Researcher: How does a small helical binder hold on to a surface where leucines, alanines and a methionine lie among charged side chains? It has to cover the nonpolar parts while leaving the charges access to water or a partner. The target is a MarR family winged helix-turn-helix transcriptional regulator from Pseudomonadota, and the binder has 78 residues.

Target sequence: MARVPSAAPRTSAPAVAARPIGFLLQRAHTILRERLAGALSESGLHLGHVAVLGTLLDAPGLSQRELGARTGIEKSSMVIFVDALERDGWLKRERHPTDRRTQALFLTEAGAMRLADIGPRLRAVEEQYLAVLAPQERTALEQTLDKLIAGPDPRVG

Starting binder sequence: SEEESKKKLLDFLNNPISVLERFRGEDPEAFDFFKEVFGKFSRYRFPKYREEAENIKDAEEVDEAIARVEKFKEELKQ

Computed backbone of the complex, before any changes:
Amino acid sequence: MARVPSAAPRTSAPAVAARPIGFLLQRAHTILRERLAGALSESGLHLGHVAVLGTLLDAPGLSQRELGARTGIEKSSMVIFVDALERDGWLKRERHPTDRRTQALFLTEAGAMRLADIGPRLRAVEEQYLAVLAPQERTALEQTLDKLIAGPDPRVG
Amino acid sequence: SEEESKKKLLDFLNNPISVLERFRGEDPEAFDFFKEVFGKFSRYRFPKYREEAENIKDAEEVDEAIARVEKFKEELKQ
């Protein structure tokens, strides 16, 4: 688990070997991901499916490319997730109104209710995962991760 | 058409009841999550019935939400 800074004064503990932030982030992420996947084990859904459904709830009409950009899901995995969700009736494709080569993606009624049904369990897992943090630490963590994700201007050239 | 839109809405409104019944005795946050999803989806999918969807979303308890959904279904059948 990731360690949270404490207001209590530190003792003269020996210096901890440098733990690169990347290892800490990967370990924290893996713990959360495994718990979320466990909560989904009886549902037949992958976390990628849930990410797609949740993103389309907030932003109906995205293309697969736009969905990939928002979720960080790699292109070949996105194809698999979107195809599976359409096959199961949770999303539908419609022709994009201004780009005939592109299809816009929308939740179906069943997809929205599927998300409403499974989402609380996932939120509860996340709450338990974060329970070791004080409320202000949780807020600070969210804000810091948002900065890292946004980063400096990513433009090339 | 308006009649086709009503039929689709009536069919949709059966789904919230079954989801809401699974939340009985659950954490209040599960009910809040349902309200968030229902509100967002209804606003996009059924914009003509936005006020009715907000009325359902504003329910404070699961049983109240179910009752409001059933009342709305009956009104649509008129």
């Amino acid at each position: 688990m990731a360690r949270v800074p404490s207001a209590a004064p530190r003792t003269s503990a020996p210096a901890v070997a440098a733990r690169p932030i990347g290892f800490l982030l990967q370990r924290a992420h893996t713990i959360l991901r495994e718990r979320l996947a466990g909560a989904l084990s009886e549902s037949g859904l992958h976390l990628g499916h849930v990410a797609v459904l949740g993103t389309l709830l907030d932003a109906p009409g995205l293309s697969q490319r736009e969905l990939g950009a928002r979720t960080g899901i790699e292109k070949s995995s996105m194809v698999i997730f979107v195809d599976a969700l359409e096959r199961d009736g949770w999303l539908k494709r419609e022709r994009h109104p201004t780009d005939r080569r592109t299809q816009a993606l929308f939740l179906t009624e069943a997809g929205a209710m599927r998300l409403a049904d499974i989402g609380p369990r996932l939120r509860a897992v996340e709450e338990q995962y974060l329970a070791v943090l004080a409320p202000q630490e949780r807020t600070a963590l969210e804000q810091t991760l948002d900065k890292l994700i946004a980063g400096p201007d990513p433009r090339v050239g | 058409s308006e009649e086709e839109s009503k039929k689709k809405l009536l069919d949709f409104l059966n789904n919230p009841i079954s989801v809401l019944e699974r939340f009985r005795g659950e954490d209040p946050e599960a009910f809040d999550f349902f309200k968030e999803v229902f509100g967002k989806f209804s606003r996009y999918r059924f914009p003509k019935y936005r006020e009715e969807a907000e009325n359902i979303k504003d329910a404070e308890e699961v049983d109240e939400a179910i009752a409001r959904v059933e009342k709305f279904k009956e009104e649509l059948k008129q």

Modeller: All structures and binding outcomes here are computed predictions, with nothing measured. The site centres on a target helix that includes Glu109 through Arg123, flanked by Leu57, Asp58, Pro60, Phe106 and Leu107. The binder meets it with its first two helices. Each variant is compared with the parent sequence, meaning the best design up to that point.

Researcher: What does Phe41Gly do in the binder's second helix?

Modeller: It scores far below the parent sequence. The Phe41 ring rests against the target's Leu107, Thr108, Glu109 and Ala112, and with glycine there the binder has no reliable predicted placement. Losing the side chain probably leaves that patch uncovered, and glycine may also loosen the helix.

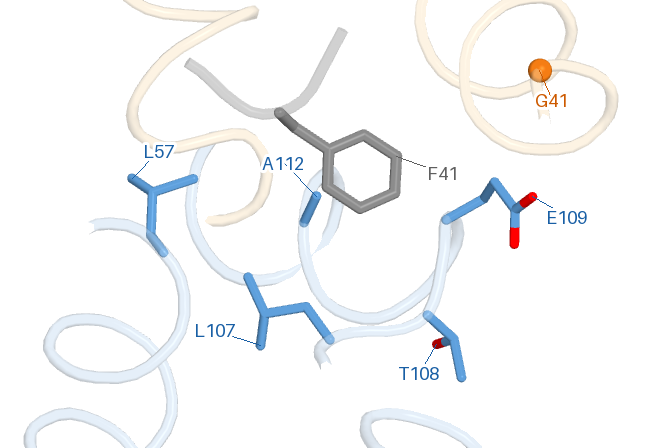
Phe41Gly is overlaid on the earlier pose near target Leu107, Glu109 and Ala112, with the old side chain gray, the new residue orange and the target's residues blue. Throughout, dashed lines are the polar contacts of just the one model drawn; the text counts only contacts that most of the models share.

Researcher: And Phe12Leu/Asn15Leu/Phe41His, spread over both helices?

Modeller: This variant also scores far below the parent. Beforehand, Phe12 lies against the target's Glu109 and Met113, Asn15 touches Met113, and Phe41 covers its patch. Afterwards the docking is too uncertain to read new contacts, and no single mutation can be blamed.

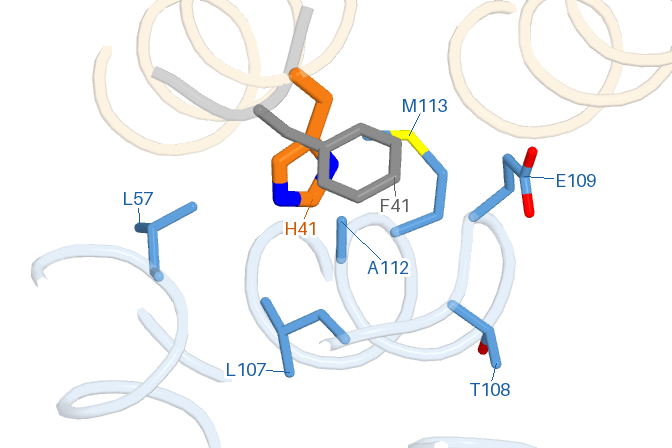
Phe41His is overlaid on the earlier pose beside target Leu107, Glu109, Ala112 and Met113.

Researcher: How does Val37Arg/Phe46Tyr fare?

Modeller: It scores far below the parent, again without a dependable pose. Val37 sits among the target's Leu57, Ala112 and Ala116, whereas Phe46, in a binder loop, only grazes Glu109. A long, charged arginine seems poorly suited to valine's nonpolar niche, though this pair does not isolate it.

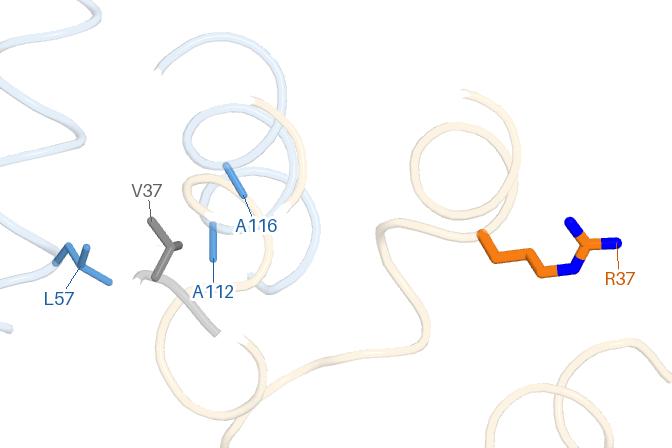
Val37Arg is overlaid on the earlier pose among target Leu57, Ala112 and Ala116.

Researcher: What about Pro16Ser/Ser42Val, one mutation in each helix?

Modeller: The pair scores above the parent and becomes the new parent sequence. Pro16 leans on the target's Met113, which Ser16 only brushes, and position 42 has no lasting target contact either way. The binder's Phe34 shifts from Met113 to Ala116. These contacts do not explain the gain. Replacing a proline might ease the first helix, but either mutation could be responsible.

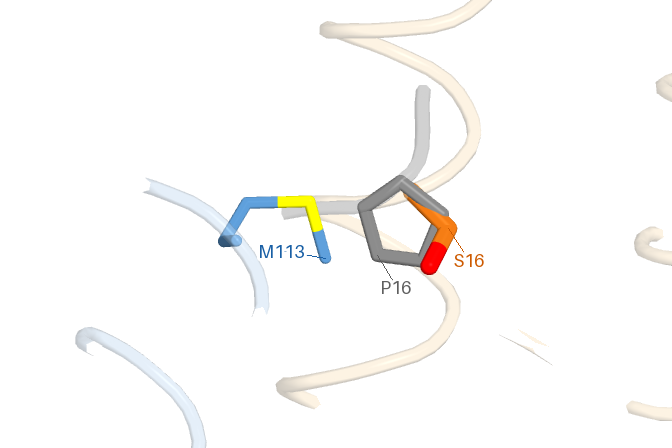
Pro16Ser is shown beside target Met113.

Researcher: What happens with Phe41His alone?

Modeller: It scores below the parent. Histidine keeps the target's Leu107, Glu109 and Ala112 and adds a hydrogen bond to Glu109, but loses Thr108. Elsewhere, the binder's Phe34 returns to Met113, and its Lys8 nears the target's similarly charged Lys92. The hydrogen bond apparently does not make up for a smaller, more polar ring.

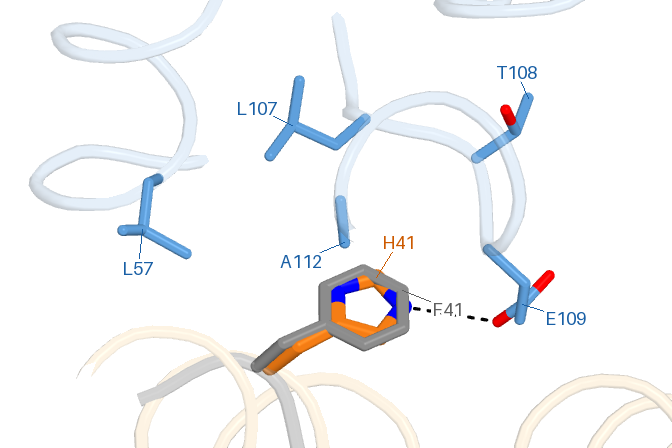
Phe41His is shown with target Leu107, Thr108, Glu109 and Ala112.

Researcher: And Phe33Leu, earlier in the second helix?

Modeller: That scores below the parent too. Phe33 spreads across the target's Leu115, Ala116, Gly119, Pro120 and Arg123, while leucine reaches only Gly119 and Pro120. The binder's Glu29 replaces Glu36 as the salt-bridge partner of Arg123, and Val37 loses the target's Ala112. Glycine and alanine leave a shallow surface that a broad ring probably covers better.

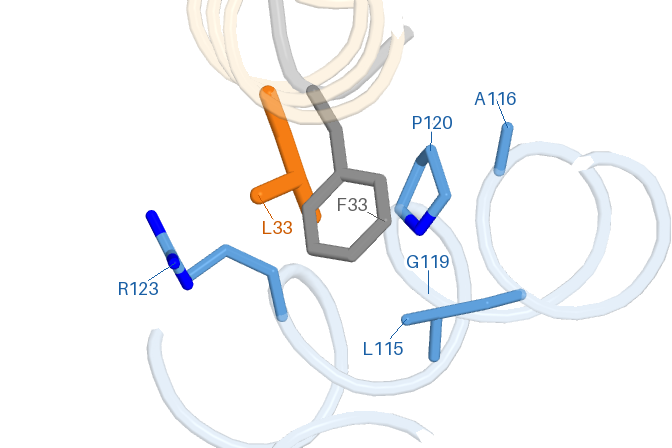
Phe33Leu is shown against target Ala116, Gly119, Pro120 and Arg123.

Researcher: Where does Tyr44Leu land?

Modeller: It scores below the parent. Tyr44 contacts the target's Pro60 and Phe106, whereas leucine keeps Pro60 and trades Phe106 for Asp58. Among other shifts, the binder's Arg45 loses its salt bridge to Glu109. Proline and phenylalanine are both good partners for an aromatic ring, which may be what leucine lacks.

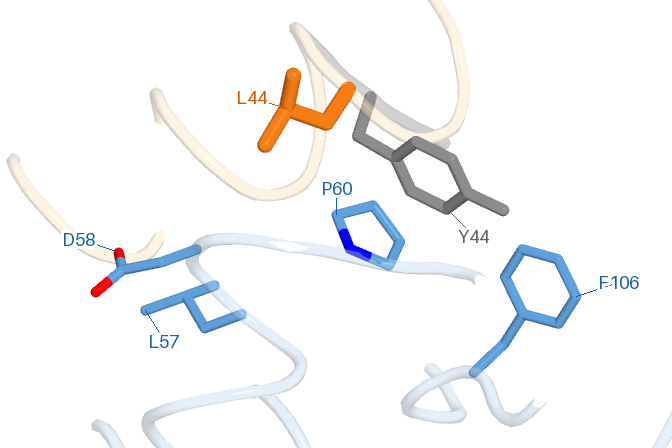
Tyr44Leu is shown near target Asp58, Pro60 and Phe106.

Researcher: Does Lys8Arg, in the first helix, change anything?

Modeller: It scores about level with the parent, which stays as it is. Lysine and arginine alike make only glancing contact with the target's Glu109. The swap preserves the positive charge at the rim of the interface, so little difference is unsurprising.

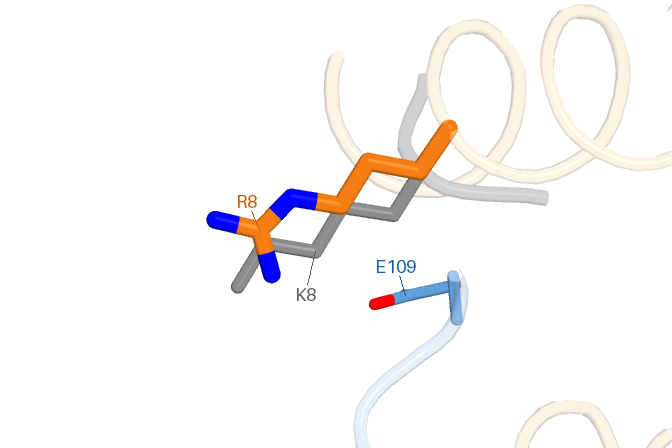
Lys8Arg is shown near target Glu109.

Researcher: What comes of Val37Ile/Tyr44Phe?

Modeller: Together they score below the parent. Val37 touches the target's Leu57, Ala112, Leu115 and Ala116, but isoleucine retains only Leu115 and Ala116. Phe44 keeps tyrosine's contacts with Pro60 and Phe106. The visible loss is at position 37, suggesting that even slightly more bulk fits poorly, although the missing tyrosine hydroxyl could also matter.

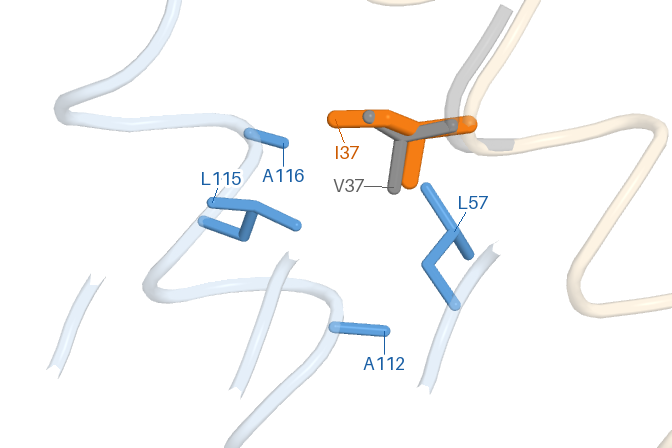
Val37Ile is shown among target Leu57, Ala112, Leu115 and Ala116.

Researcher: And Arg22Tyr, in the first helix?

Modeller: The variant scores below the parent. Arg22 forms a salt bridge with the target's Asp117, while tyrosine finds no consistent contact. The likely cost is the loss of a charge pair with nothing to replace it.

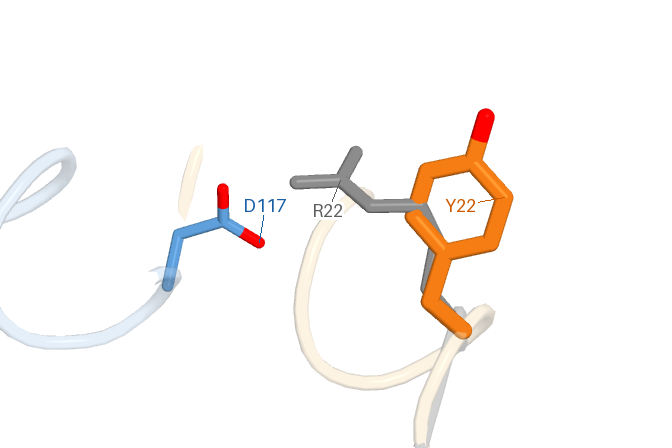
Arg22Tyr is shown near target Asp117.

Researcher: How about Val19Phe, a turn earlier?

Modeller: It scores above the parent and is carried forward. Valine reaches only the target's Met113, but phenylalanine extends over Ala116 and Asp117 as well. The binder's Phe34 moves from Ala116 to Met113, and Asn15 slips away from Met113. The ring seems to fill space along the target helix that valine leaves open.

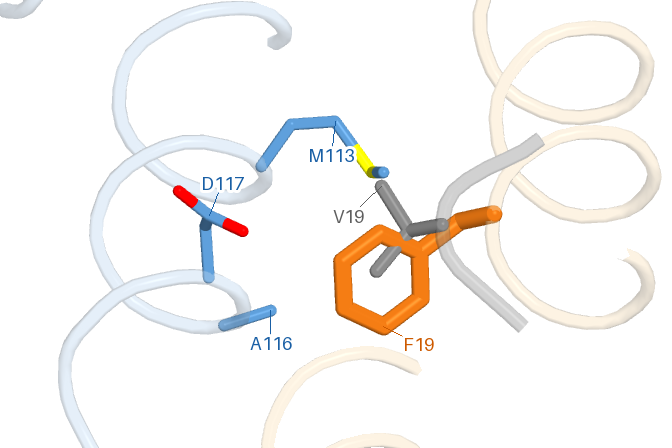
Val19Phe is shown against target Met113, Ala116 and Asp117.

Researcher: What is the result for Asp11Glu/Phe12Leu?

Modeller: It scores below the parent. Neither acid at position 11 holds a target contact, and Leu12 touches the target's Glu109 and Met113 just as Phe12 does. The contacts leave the drop unexplained. Leucine may cover the same partners less fully, but the two mutations are not separated.

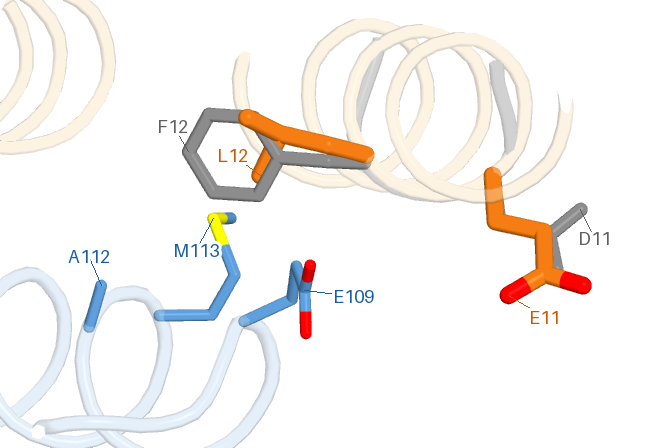
Asp11Glu/Phe12Leu is shown with target Glu109, Ala112 and Met113.

Researcher: And Phe41Ile/Phe46Asp?

Modeller: These score far below the parent. Phe41 covers the target's Leu107 through Glu109 and Ala112, and in this parent Phe46 also rests on Glu109. The variant has no trustworthy pose. Isoleucine may not reproduce the flat ring's fit, and aspartate could repel Glu109, so either or both may contribute.

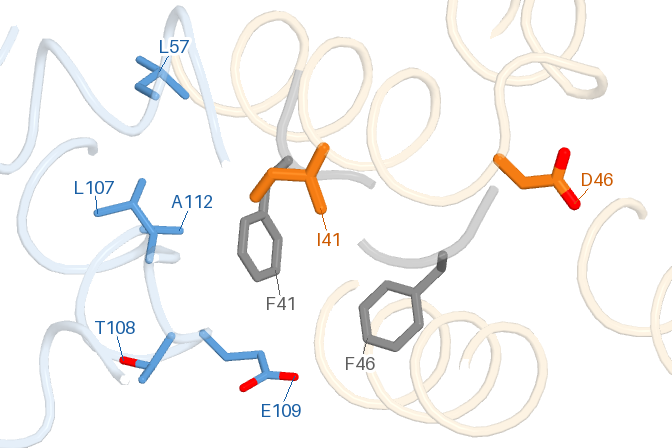
Phe41Ile/Phe46Asp is shown with target Leu107, Thr108, Glu109 and Ala112.

Researcher: How does Phe12Glu/Phe41Tyr compare?

Modeller: It scores far below the parent. Glu12 loses the target's Met113 and puts a negative charge beside Glu109. Tyr41 hydrogen-bonds to the Glu109 backbone but gives up Leu107. The binder's Asn15 gains a hydrogen bond to Glu109, while its Glu36 and Arg45 lose their salt bridges. Charge repulsion and reduced nonpolar contact plausibly outweigh the new bonds, though each mutation's share is unknown.

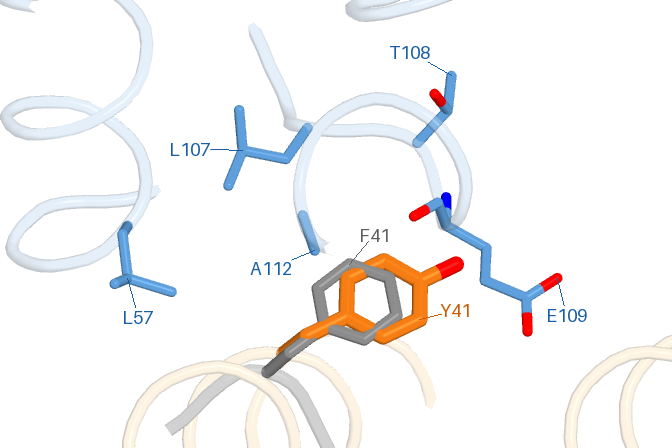
Phe12Glu/Phe41Tyr is represented by Phe41Tyr beside target Leu107, Thr108, Glu109 and Ala112.

Researcher: What about Phe19Tyr/Tyr44Trp/Phe46Tyr?

Modeller: This variant scores above the parent and takes its place. Tyr19 stays against the target's Met113 and Asp117, and its contact with Ala116 becomes a hydrogen bond to the backbone. Trp44 keeps Pro60 and Phe106 with a larger ring. Tyr46 still rests on Glu109 and now hydrogen-bonds to it. Adding polar bonds while retaining aromatic contact may explain the gain, but the credit belongs to the set.

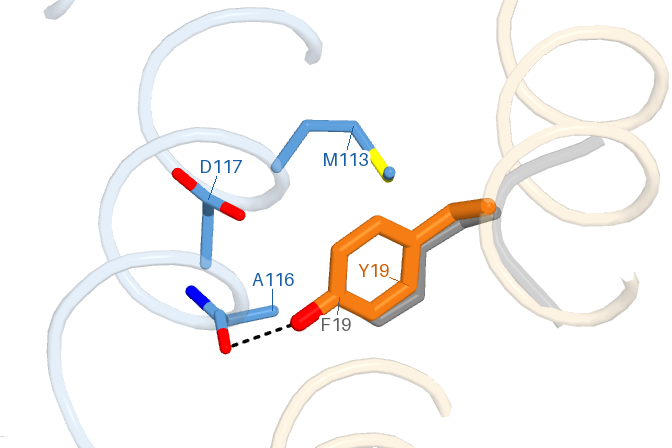
Phe19Tyr is shown with target Met113, Ala116 and Asp117.

Researcher: What does Phe12Leu/Asn15Leu/Phe41His do on this parent?

Modeller: It scores far below the parent, this time with contacts that can be read. Leu12 keeps the target's Glu109 and Met113, and Leu15 settles against Met113, which asparagine only skims. His41 keeps Leu107 and Ala112 but loses Thr108 and Glu109, and the binder's Tyr19 loses its hydrogen bond to Ala116. Histidine scores lower on its own in an earlier parent, so it probably accounts for part of this drop.

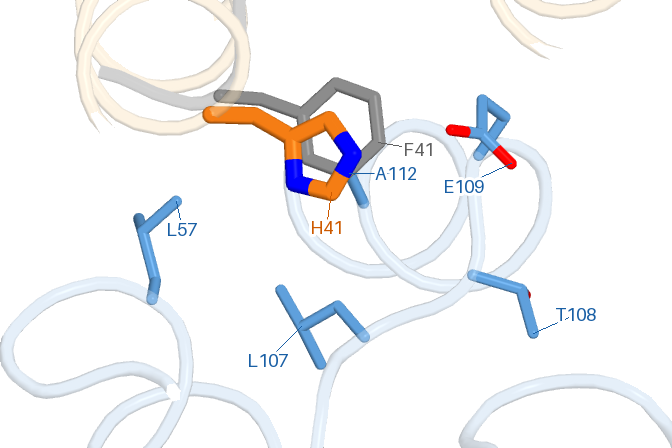
Phe41His is shown beside target Leu107, Thr108, Glu109 and Ala112.

Researcher: And Phe12Trp/Arg22Phe, both in the first helix?

Modeller: The pair scores far below the parent. Trp12 preserves the contacts with the target's Glu109 and Met113 and adds a hydrogen bond to the Glu109 backbone. Phe22 loses the Asp117 salt bridge and gains no stable partner. That echoes Arg22Tyr, but the contacts do not explain the larger fall, and tryptophan's bulk may add to it.

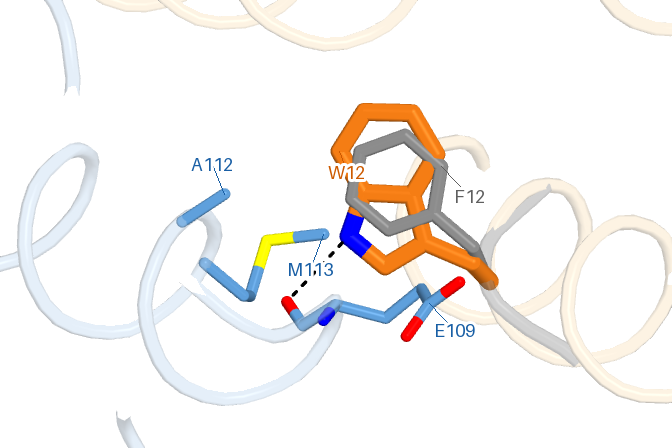
Phe12Trp is shown with target Glu109, Ala112 and Met113.

Researcher: How does Lys8Pro/Phe41Leu do?

Modeller: It scores below the parent. Lys8 lies against the target's Glu109 in this parent, and proline hardly reaches it. Leu41 keeps Glu109 and Ala112 but loses Leu107 and Thr108. Leucine seems to cover too little of the patch, although a proline within the first helix could be costly as well.

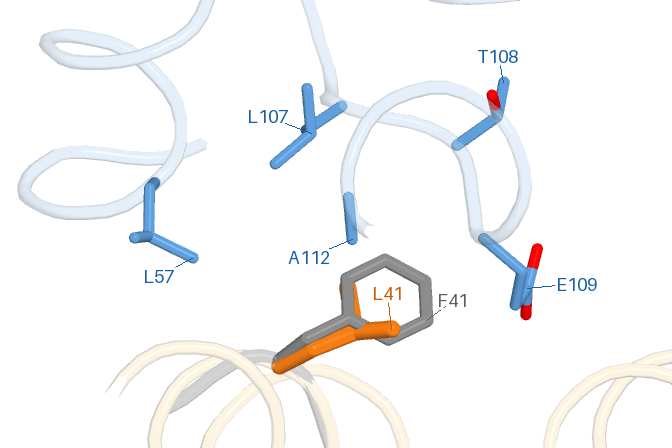
Phe41Leu is shown near target Leu107, Thr108, Glu109 and Ala112.

Researcher: And Phe34Ile, in the second helix?

Modeller: It scores below the parent. Phe34 contacts the target's Met113, whereas isoleucine touches Pro120 instead. The binder's Phe12, Asn15 and Tyr19 pick up contacts with Ala112, Met113 and Ala116 respectively, while Phe33 loses Ala116. This rearrangement apparently cannot replace the ring's fit against the target helix.

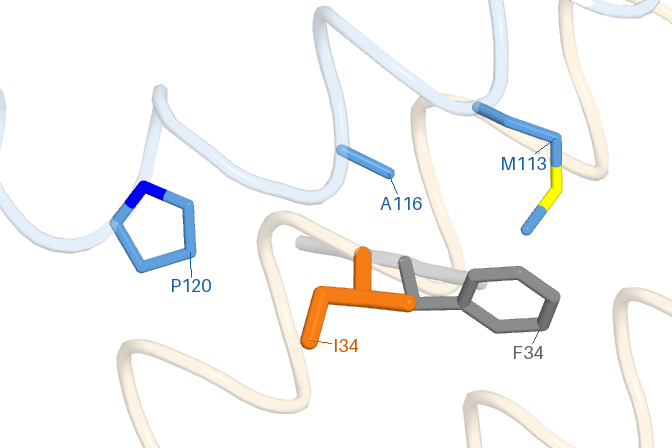
Phe34Ile is shown near target Met113, Ala116 and Pro120.

Researcher: Which design is best overall?

Modeller: The one carrying Pro16Ser/Val19Tyr/Ser42Val/Tyr44Trp/Phe46Tyr, with position 19 reached by way of phenylalanine. It scores far above the starting design, and its interface is predicted with confidence.

Final binder sequence: SEEESKKKLLDFLNNSISYLERFRGEDPEAFDFFKEVFGKFVRWRYPKYREEAENIKDAEEVDEAIARVEKFKEELKQ

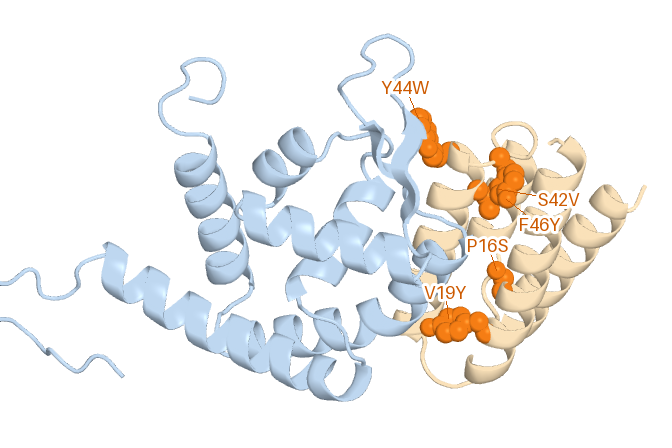
The whole final complex is shown with the target pale blue, the binder pale orange and the side chains that differ from the start as orange spheres.

Researcher: What does this target want from a binder?

Modeller: The predictions favor aromatic rings spread along the target helix and the patch beside it. On the binder, that means Phe41 over Leu107 through Glu109 and Ala112, Phe33 across Gly119 and Pro120, and Phe34 and a ring at position 19 against Met113. Position 44 suits a large aromatic facing the target's Pro60 and Phe106. Phe12 and the compact Val37 look worth keeping, though their replacements only appear alongside other mutations.

Around that core, the favored design pairs the binder's Arg22 with the target's Asp117. It also has salt bridges from Glu36 to Arg123, Lys40 to Asp58 and Arg45 to Glu109, whose individual value is untested. Tyrosines at binder positions 19 and 46 add hydrogen bonds while their rings stay in contact.

The predictions argue against shrinking the central rings or removing the charge at position 22. Less directly, they disfavor bulk or charge at position 37 and acidic side chains beside the target's Glu109. A new hydrogen bond is not expected to strengthen binding here if it costs the nonpolar fit around it.